Interviewer: The target is the DUF7079 domain-containing protein from Deinococcus.
Target sequence: MTSDLARRRVAWEALSELFLDTEPDLEAIARRLGRSGFDVAELDHILRGEVAPVLGGNLLAVAGVWDAFDLEPIEARYRAGRRRPGLLGRLACHLIRDDWARVRAGMEGELR
Starting antibody Fv, VH then VL, each chain numbered sequentially: VH: QVQLQQPGTELVKPGASVKLSCKASGYFFTVLDMHWVKQRPGQGLEWIGHIDPDDGDTNYNEKFKRMATLTVDKSSSTAYMQLSSLTSEDSAVYYCARELVGSEGAMGYWGQGTSVTVSS VL: EIQMTQTTSSLSASLGDRVTISCRASQDISDYLNWYQQKPDGTVKLLIYYATSLGSGVPSRFSGSGSGTDYSLTISNLEQEDIATYFCQQAYSSPLTFGGGTKLEIK

Structure prediction before any mutation:
Amino acid sequence: MTSDLARRRVAWEALSELFLDTEPDLEAIARRLGRSGFDVAELDHILRGEVAPVLGGNLLAVAGVWDAFDLEPIEARYRAGRRRPGLLGRLACHLIRDDWARVRAGMEGELR
Amino acid sequence: QVQLQQPGTELVKPGASVKLSCKASGYFFTVLDMHWVKQRPGQGLEWIGHIDPDDGDTNYNEKFKRMATLTVDKSSSTAYMQLSSLTSEDSAVYYCARELVGSEGAMGYWGQGTSVTVSS
Amino acid sequence: EIQMTQTTSSLSASLGDRVTISCRASQDISDYLNWYQQKPDGTVKLLIYYATSLGSGVPSRFSGSGSGTDYSLTISNLEQEDIATYFCQQAYSSPLTFGGGTKLEIK
């Protein structure tokens, strides 16, 4: 039984929207993450170590993905046991840091 | 900070109804379930139910299903509980509580409670 | 529905003591067990969720343990502010249910 993997796919899908070429709906992202079964610290680790290293390149591409990502590369990297951000992952997290901070604040109760 | 504001007291006559409010602030109102809990004087806590503020979906403790109705108003970030056909046994403090991120059924943040007194 | 039992309804201890509060479920609840603190003024706070995880802002002198049907809350190095009633609660199945509470007093 891989219920942890099912929960991670929910988190991956919601977090991936931070990397699309369209303006993210931060409240919708927060709502899906709030129902993922992970706490905020766990979600931060998933973002930095599992999602950003795979999808971060889209933030740098001239013609990026605008509607949805294929999540299979995230899952493949996860199953291979790789969870460190790398240079691309760290850069990507920096580029989306304000959006991610807003999502976290809306979940943790830190909105003004 | 997650803040859940509840009125302090309500006085109600037997057989009447009351609508209790819980105004949320400090977070995205629709992202987590709101729970309601009863505590009679000198007694323990009883779970009444919860509501998903995004779509209004509810889940009730069967014990309270015939007298409690949970609703939300998204525009004011306010959850409501209507209690009907009240008796003296319904005199209690009623809390609202927001579910914790990452733990279904854990009530992470609580209001101060509304003391309902049912008296002739 | 799952019944939660806290057999000790009242407990007295001294400042600095280590206290343990017990909670028993009528069936296996797979660590879906939460602990709450209710101060004398009625203020309620989540202390522990999922049997052992510390809630936000909760001092590390609080800890949870147990599994299956038997769970415990431990307060090490008891402080004056720990005067409260402590409730366990299962989140394994609906309806959610609480233990009867354990009132902690300082000698």
Everything discussed here, structures and binding outcomes alike, is computed; none of it comes from a laboratory measurement.

Interviewer: The first mutant carries H:E99K/G105N/L:D31S, two mutations in CDR-H3 and one in CDR-L1. Does it leave binding unchanged?

Designer: Yes, predicted binding is about the same, so the starting design remains the parent. None of the three original residues has a steady contact with the target. H:K99 only grazes the target's G34, while H:T30 loses a backbone H-bond to target R35 and H:L32 loses its packing on G34. Why those losses cost nothing overall isn't clear from the contacts.

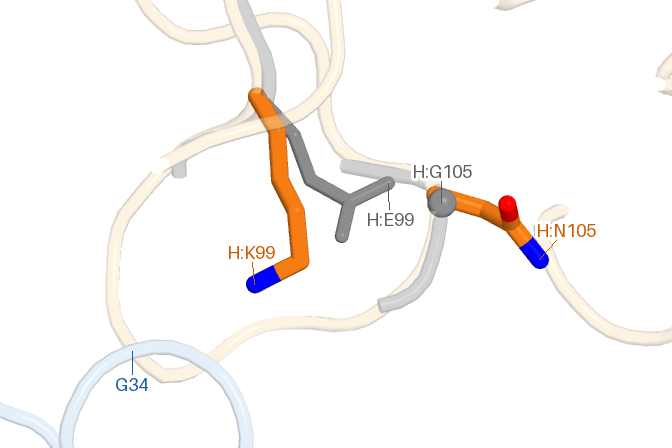
H:E99K and H:G105N near the target's G34, with old side chains gray, new ones orange and target residues blue. These views use one predicted model apiece and draw its polar contacts as dashes; the description keeps to bonds found in a majority of the models.

Interviewer: Next is H:F28L/D33L/G102D, with two mutations in CDR-H1 and one in CDR-H3. If the parent acquires them, which direction would binding move?

Designer: Sharply downward, by prediction, and the model no longer places the binder reliably. In the parent, H:F28 packs against target E27, A30, G106 and L111, and its backbone pairs with G106. H:D33 forms a salt bridge with target R35, and H:G102 lightly touches the G37–D39 loop. Leucine at 33 has no charge to offer R35, which may be part of the trouble, but the three mutations can't be separated. The parent stays.

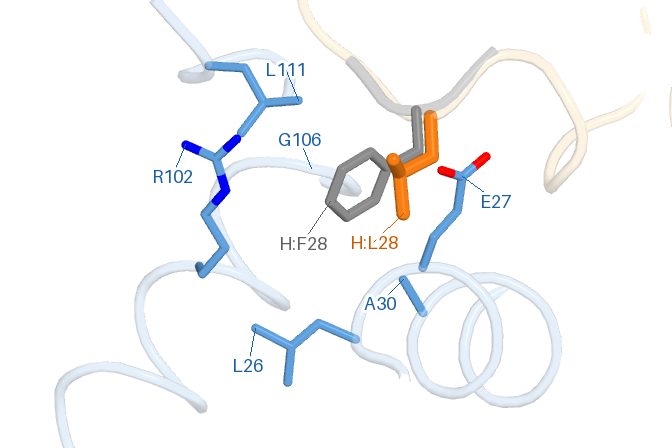
H:F28L laid onto the parent's pose, with target L26, E27, A30, R102, G106 and L111.

Interviewer: Now H:G26A/T30N in CDR-H1, plus L:Y49E in the light-chain framework. Would this mutant hurt the binder's grip on the target?

Designer: Yes, the predicted loss is large, again with no trustworthy pose. H:G26 pairs backbone to backbone with the target's E110 and L111, in the loop after its last helix. H:T30 makes an H-bond to E27 and a backbone H-bond to R35. L:Y49 has no steady contact to lose. Even a methyl group at 26 adds bulk where the parent has none, a possible but unproven cause. The parent is kept.

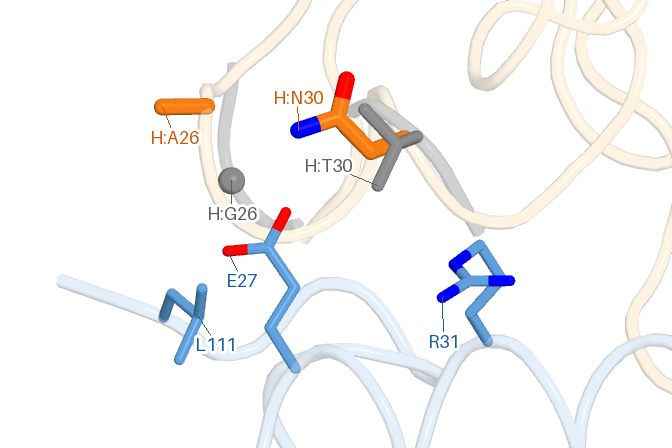
H:G26A and H:T30N laid onto the parent's pose, with target E27, R31 and L111.

Interviewer: Another CDR-H1 set: H:G26L/Y27S/L32Q. Does it leave binding unchanged?

Designer: No, binding is predicted to fall steeply, and the interface can't be modelled with confidence. The glycine's backbone pairing with target E110 and L111 is at stake again. H:Y27 lightly touches G106, G109 and L111, and H:L32 packs on G34. Serine is much smaller than tyrosine and glutamine is more polar than leucine, so both plausibly suit those contacts less well. Nothing is carried forward.

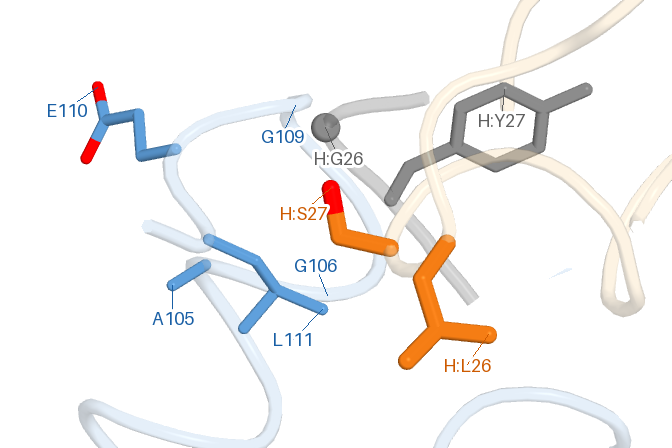
H:G26L and H:Y27S laid onto the parent's pose, with target A105, G106, G109, E110 and L111.

Interviewer: What about H:D52W/V101H/G102R, one mutation in CDR-H2 and two in CDR-H3? Which direction would binding move?

Designer: Far downward, most likely, with the predicted pose lost. H:D52 forms a salt bridge with target R35. H:V101 packs on D39, V40 and M107, and H:G102 sits lightly against G37, F38 and D39. Tryptophan can't replace the aspartate's negative charge beside an arginine, which is a reasonable suspicion, though the CDR-H3 changes could matter as much. The parent is unchanged.

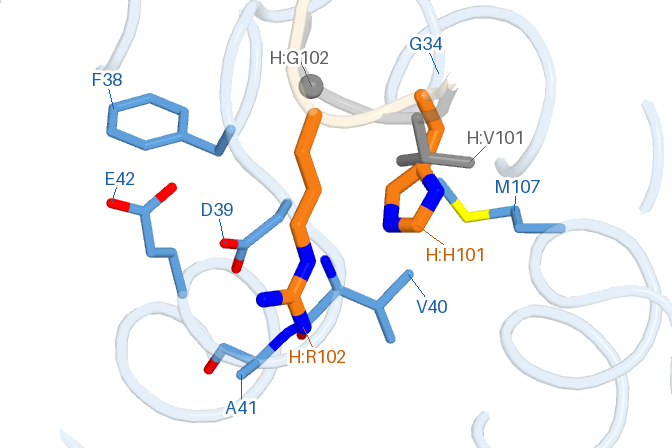
H:V101H and H:G102R laid onto the parent's pose, with target G34, F38, D39, V40, A41, E42 and M107.

Interviewer: The next mutant is H:G26L/F28Y/D54P. Would it hurt the grip on the target?

Designer: Yes, it's expected to weaken binding severely, and no dependable complex emerges. H:G26 and H:F28 bring the backbone pairings and packing already described. H:D54, in CDR-H2, both packs on target R31 and forms a salt bridge with it. Proline removes that charge, a likely handicap, but the result can't be pinned on it, nor on the tyrosine. We keep the same parent.

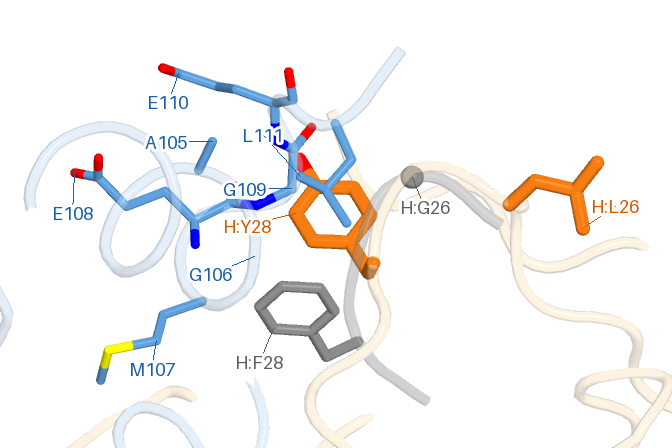
H:F28Y and H:G26L laid onto the parent's pose, with target A105 through L111.

Interviewer: Then H:F28L/D54M/V101A, spread across all three heavy-chain loops. Does it leave binding unchanged?

Designer: No, the prediction is a large drop with no reliable pose. The parent's phenylalanine covers E27, A30, G106 and L111, its aspartate pairs with R31, and its valine packs on D39, V40 and M107. Alanine is smaller than valine and methionine is uncharged, so packing and charge pairing could both suffer. With three contact residues altered, the blame stays shared, and the parent holds.

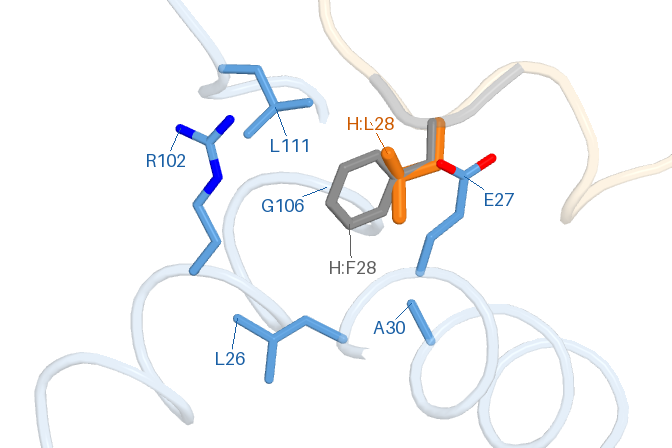
H:F28L laid onto the parent's pose, with target L26, E27, A30, R102, G106 and L111.

Interviewer: Suppose the parent acquires H:F28G/D52N/V101W. Which direction would binding move?

Designer: Steeply downward, by the model's reckoning, and the pose is uncertain. Glycine at 28 has no side chain to pack on target E27, A30, G106 and L111. Asparagine at 52 is close to aspartate in size but lacks the charge that pairs with R35. Tryptophan at 101 is far bulkier than the valine touching D39, V40 and M107. The missing aromatic ring is perhaps the plainest deficit, but not a proven one. The parent remains.

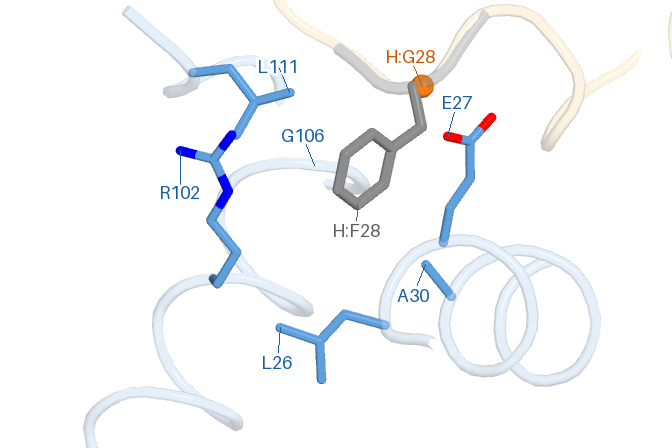
H:F28G laid onto the parent's pose, with target L26, E27, A30, R102, G106 and L111.

Interviewer: H:G102L/Y109N/L:Y49T avoids the residues with the heaviest contacts. Would it hurt the binder's grip?

Designer: Yes, predicted binding is still far weaker, and the pose can't be trusted. H:G102 touches the G37–D39 loop only lightly, H:Y109 just reaches target E108, and L:Y49 has no steady contact. Those slender contacts don't explain so large a fall. Leucine's bulk at 102 might interfere with the loop, but no mutant isolates it. The parent stands.

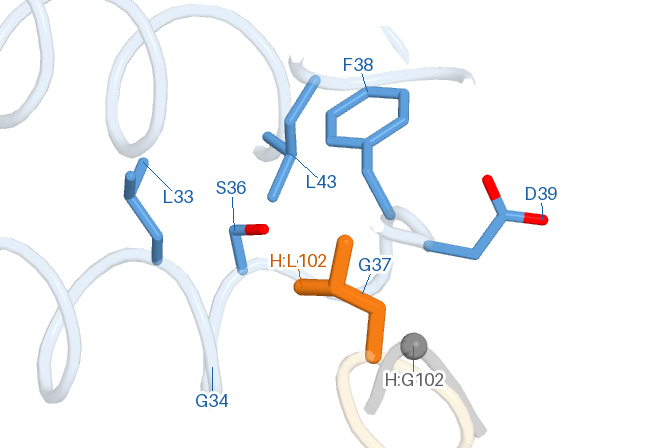
H:G102L laid onto the parent's pose, with target L33, G34, S36, G37, F38, D39 and L43.

Interviewer: Now H:Y27W/F28V in CDR-H1 with H:Y109E in CDR-H3. Does binding stay unchanged?

Designer: No, it's predicted to go down a long way, without a confident complex. Tryptophan keeps an aromatic ring at 27, near G106, G109 and L111, but valine at 28 gives up the ring that packs on E27, A30, G106 and L111. At 109, a glutamate would face the target's E108, and like charges repel. That is one plausible penalty among three changes. The parent is retained.

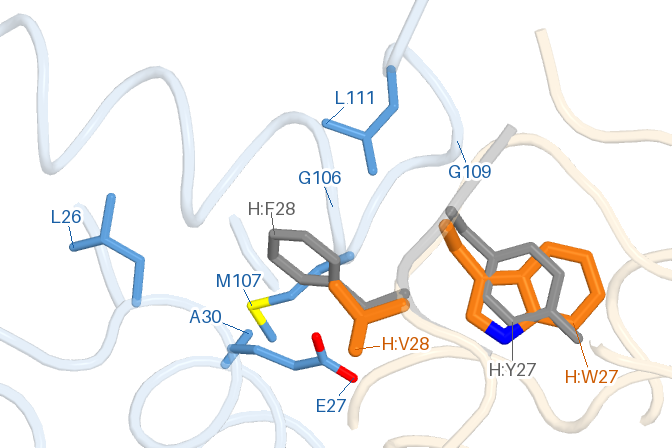
H:F28V and H:Y27W laid onto the parent's pose, with target L26, E27, A30, G106, M107, G109 and L111.

Interviewer: Next, H:L32G/D54Y/D57N, one mutation in CDR-H1 and two in CDR-H2. Which direction would binding move?

Designer: Upward, most likely, and this mutant becomes the parent, carrying all three mutations. H:L32 gives up its packing on G34, and H:D54 gives up its salt bridge with target R31, yet H:Y54 still packs on R31. H:D52 gains a salt bridge with R31, and H:V31 gains packing on M107. There are losses too: H:T30's backbone H-bond to R35 and H:V101's packing on D39 and V40. An aromatic ring can stack well on an arginine, which may help, but the mutations weren't separated. Position 57 has no steady contact before or after.

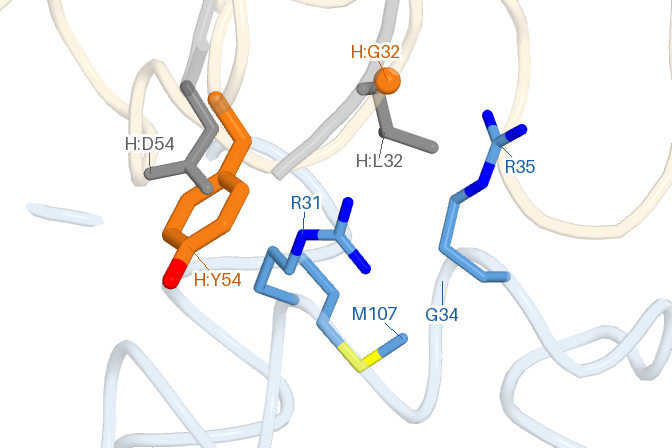
H:D54Y and H:L32G, with target R31, G34, R35 and M107.

Interviewer: On that new parent, H:G26P/F28I/D52N. Would it hurt the grip on the target?

Designer: Yes, a severe loss is predicted, and the pose dissolves into uncertainty. H:G26 still pairs with the backbone of E110 and L111, H:F28 still packs on E27, A30, G106 and L111, and H:D52 now has its salt bridge with R31. Proline lacks the backbone NH that other residues have and is rigid, so it's a risky choice at a position that binds through its backbone. Its share of the loss is unknown. The parent keeps its place.

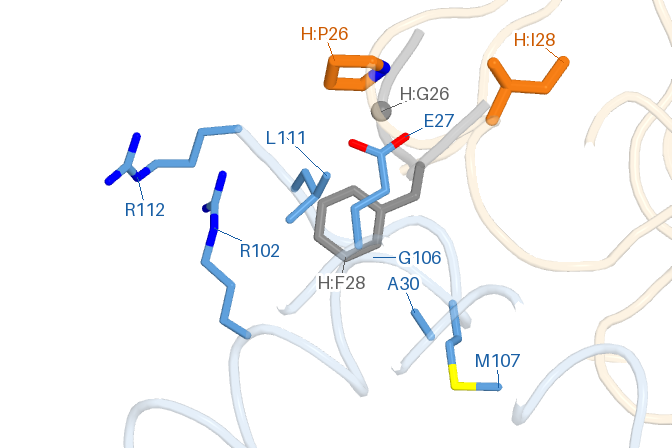
H:F28I and H:G26P laid onto the parent's pose, with target E27, A30, R102, G106, M107, L111 and R112.

Interviewer: A gentler-looking set: H:F28Y/T30S/V101L. Does it leave binding unchanged?

Designer: No, it's predicted to go down, plainly but without the collapse of the pose. H:Y28 keeps every listed contact of the phenylalanine, including the backbone pairing with target G106. H:S30 touches E27 and R31 as lightly as the threonine did, and H:L101 still packs on M107. The one listed loss is H:V31's packing on M107. That may contribute, though it hardly accounts for the whole result. The parent isn't replaced.

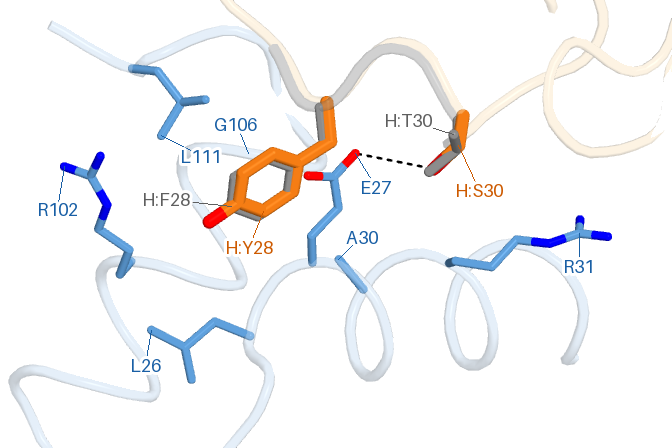
H:F28Y and H:T30S, with target L26, E27, A30, R31, R102, G106 and L111.

Interviewer: What if the parent acquires H:G26N/D52G/Y54N? Which direction would binding move?

Designer: Far downward, in all likelihood, with no settled pose. The parent's H:D52 makes a salt bridge with target R31 and H:Y54 packs on the same arginine. Glycine and asparagine supply neither the charge nor the aromatic ring, so R31 probably loses its best partners. The change at H:G26, which pairs with E110 and L111, confounds that reading. The parent is untouched.

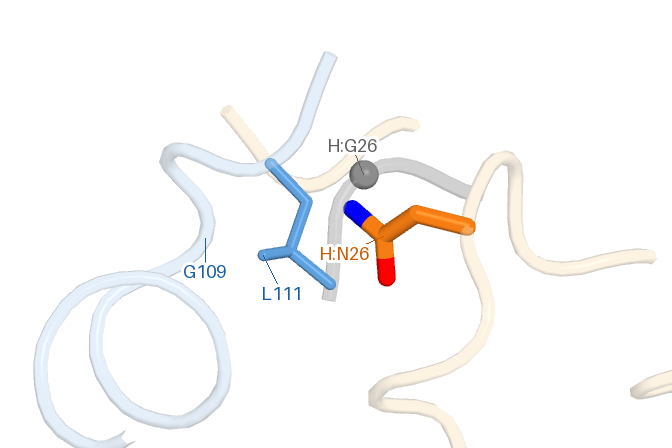
H:G26N laid onto the parent's pose, with target G109 and L111.

Interviewer: Then H:Y27P/T30P/D52K. Would this mutant hurt the binder's grip?

Designer: Yes, the computed weakening is large and the pose unreliable. H:Y27 and H:T30 make only light contacts, the first with G106, G109 and L111, the second with E27 and R31. H:D52K is the starker change: it puts a positive charge where a negative one pairs with target R31, so repulsion is a fair inference. Two prolines in CDR-H1 could also disturb the loop. The parent carries on.

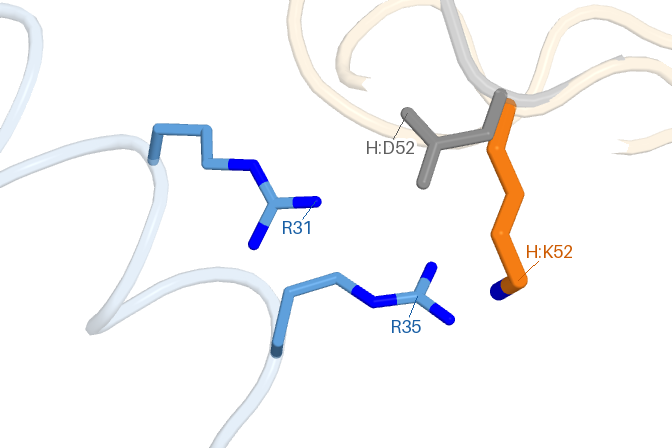
H:D52K laid onto the parent's pose, with target R31 and R35.

Interviewer: H:G32L/E99K/E104R restores the original leucine at 32 and changes two CDR-H3 glutamates. Does binding stay unchanged?

Designer: No, predicted binding goes down, though the complex is still modelled. H:L32 only grazes target M107, H:K99 only grazes G34, and H:R104 finds no steady contact. Meanwhile H:V2 loses its backbone pairing with G109, and H:V31 loses its packing on M107. Those losses fit a weaker interface, but don't show which mutation causes them. The parent stays.

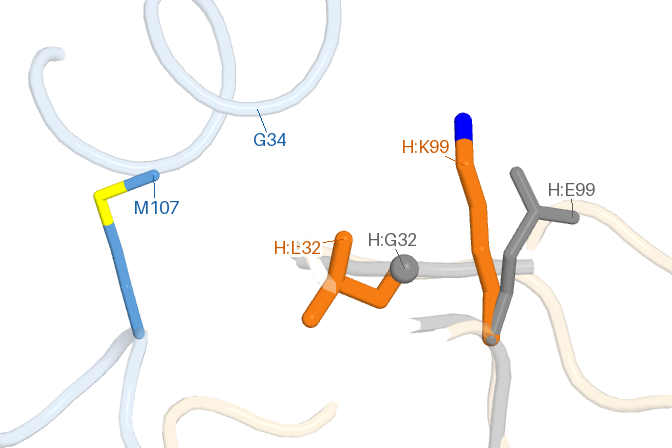
H:G32L and H:E99K, with target G34 and M107.

Interviewer: And H:D33K/G105N/Y109H, one mutation in CDR-H1 and two in CDR-H3. Which direction would binding move?

Designer: Upward, according to the prediction, so all three mutations join the parent. The contacts don't explain why. H:D33 loses its salt bridge with target R35, and H:K33 makes no steady contact. H:N105 has none either, H:H109 drops the tyrosine's light touch on E108, and H:D52 loses its salt bridge with R31. No single mutation can take the credit.

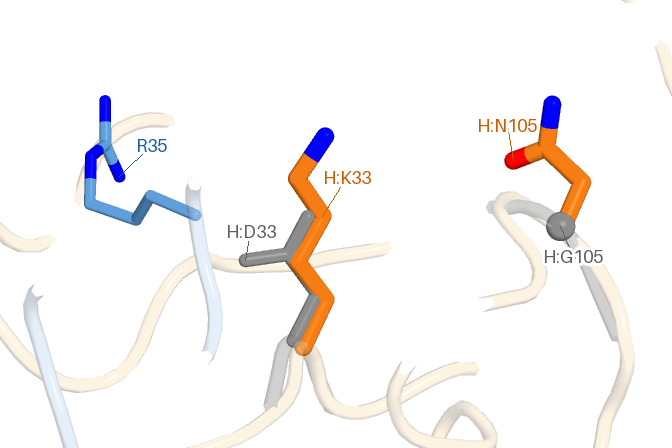
H:D33K and H:G105N, with target R35.

Interviewer: That was the last mutant. Which design comes out on top?

Designer: The current parent, H:L32G/D33K/D54Y/D57N/G105N/Y109H relative to the start. It's predicted to bind far better than the starting design, with a confidently modelled interface.
Final sequence: VH: QVQLQQPGTELVKPGASVKLSCKASGYFFTVGKMHWVKQRPGQGLEWIGHIDPYDGNTNYNEKFKRMATLTVDKSSSTAYMQLSSLTSEDSAVYYCARELVGSENAMGHWGQGTSVTVSS VL: EIQMTQTTSSLSASLGDRVTISCRASQDISDYLNWYQQKPDGTVKLLIYYATSLGSGVPSRFSGSGSGTDYSLTISNLEQEDIATYFCQQAYSSPLTFGGGTKLEIK

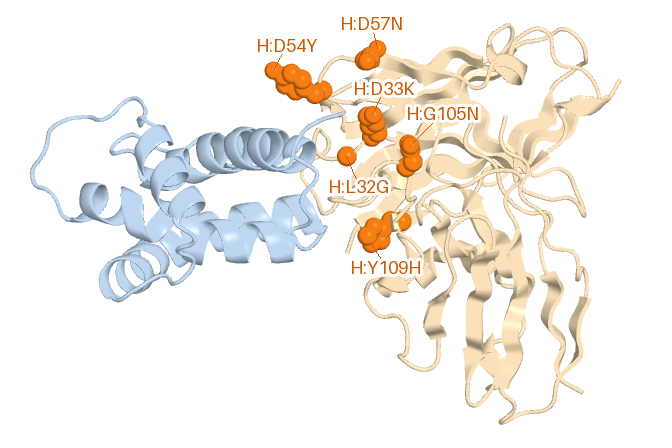
The whole final complex, target pale blue and binder pale orange, with the side chains that differ from the start as orange spheres.

Interviewer: So what does this target want from a binder?

Designer: The predictions favor a heavy-chain interface in three parts. First, backbone pairing along the target's G106–L111 stretch, made by H:Q1, H:V2, H:G26 and H:F28. They favor keeping glycine at 26: alanine, leucine, proline and asparagine all appear in failed mutants, though never alone. At 28 they favor an aromatic ring over E27, A30, G106 and L111. Leucine, isoleucine, valine and glycine accompany collapses. Tyrosine can keep the contacts, but hasn't appeared in an improved mutant.

Second, the arginines R31 and R35. An acid at H:52 suits their positive charge, and the final model pairs H:D52 with R35. Every replacement there comes with a large loss, always in company. An aromatic at H:54 fits R31. The acid at H:33 looks dispensable, since lysine sits there in the best design, while leucine appears in a failed one.

Third, the neighborhood of M107, where H:V31 and H:V101 pack and H:R98 makes an H-bond to the backbone. A modest hydrophobic residue at 101 is favored. Alanine, histidine and tryptophan appear in collapses, and leucine in a milder loss.

Interviewer: And what should a designer avoid?

Designer: Disturbing H:Y27 or H:G102, whose contacts are light but whose every tested change comes with a steep predicted drop. At H:32, glycine is in the best design, and restoring leucine goes with a loss. At H:109, histidine is tolerated, while asparagine and glutamate sit in failed mutants. Because mutations came in threes, these are leanings to test one at a time, not settled rules.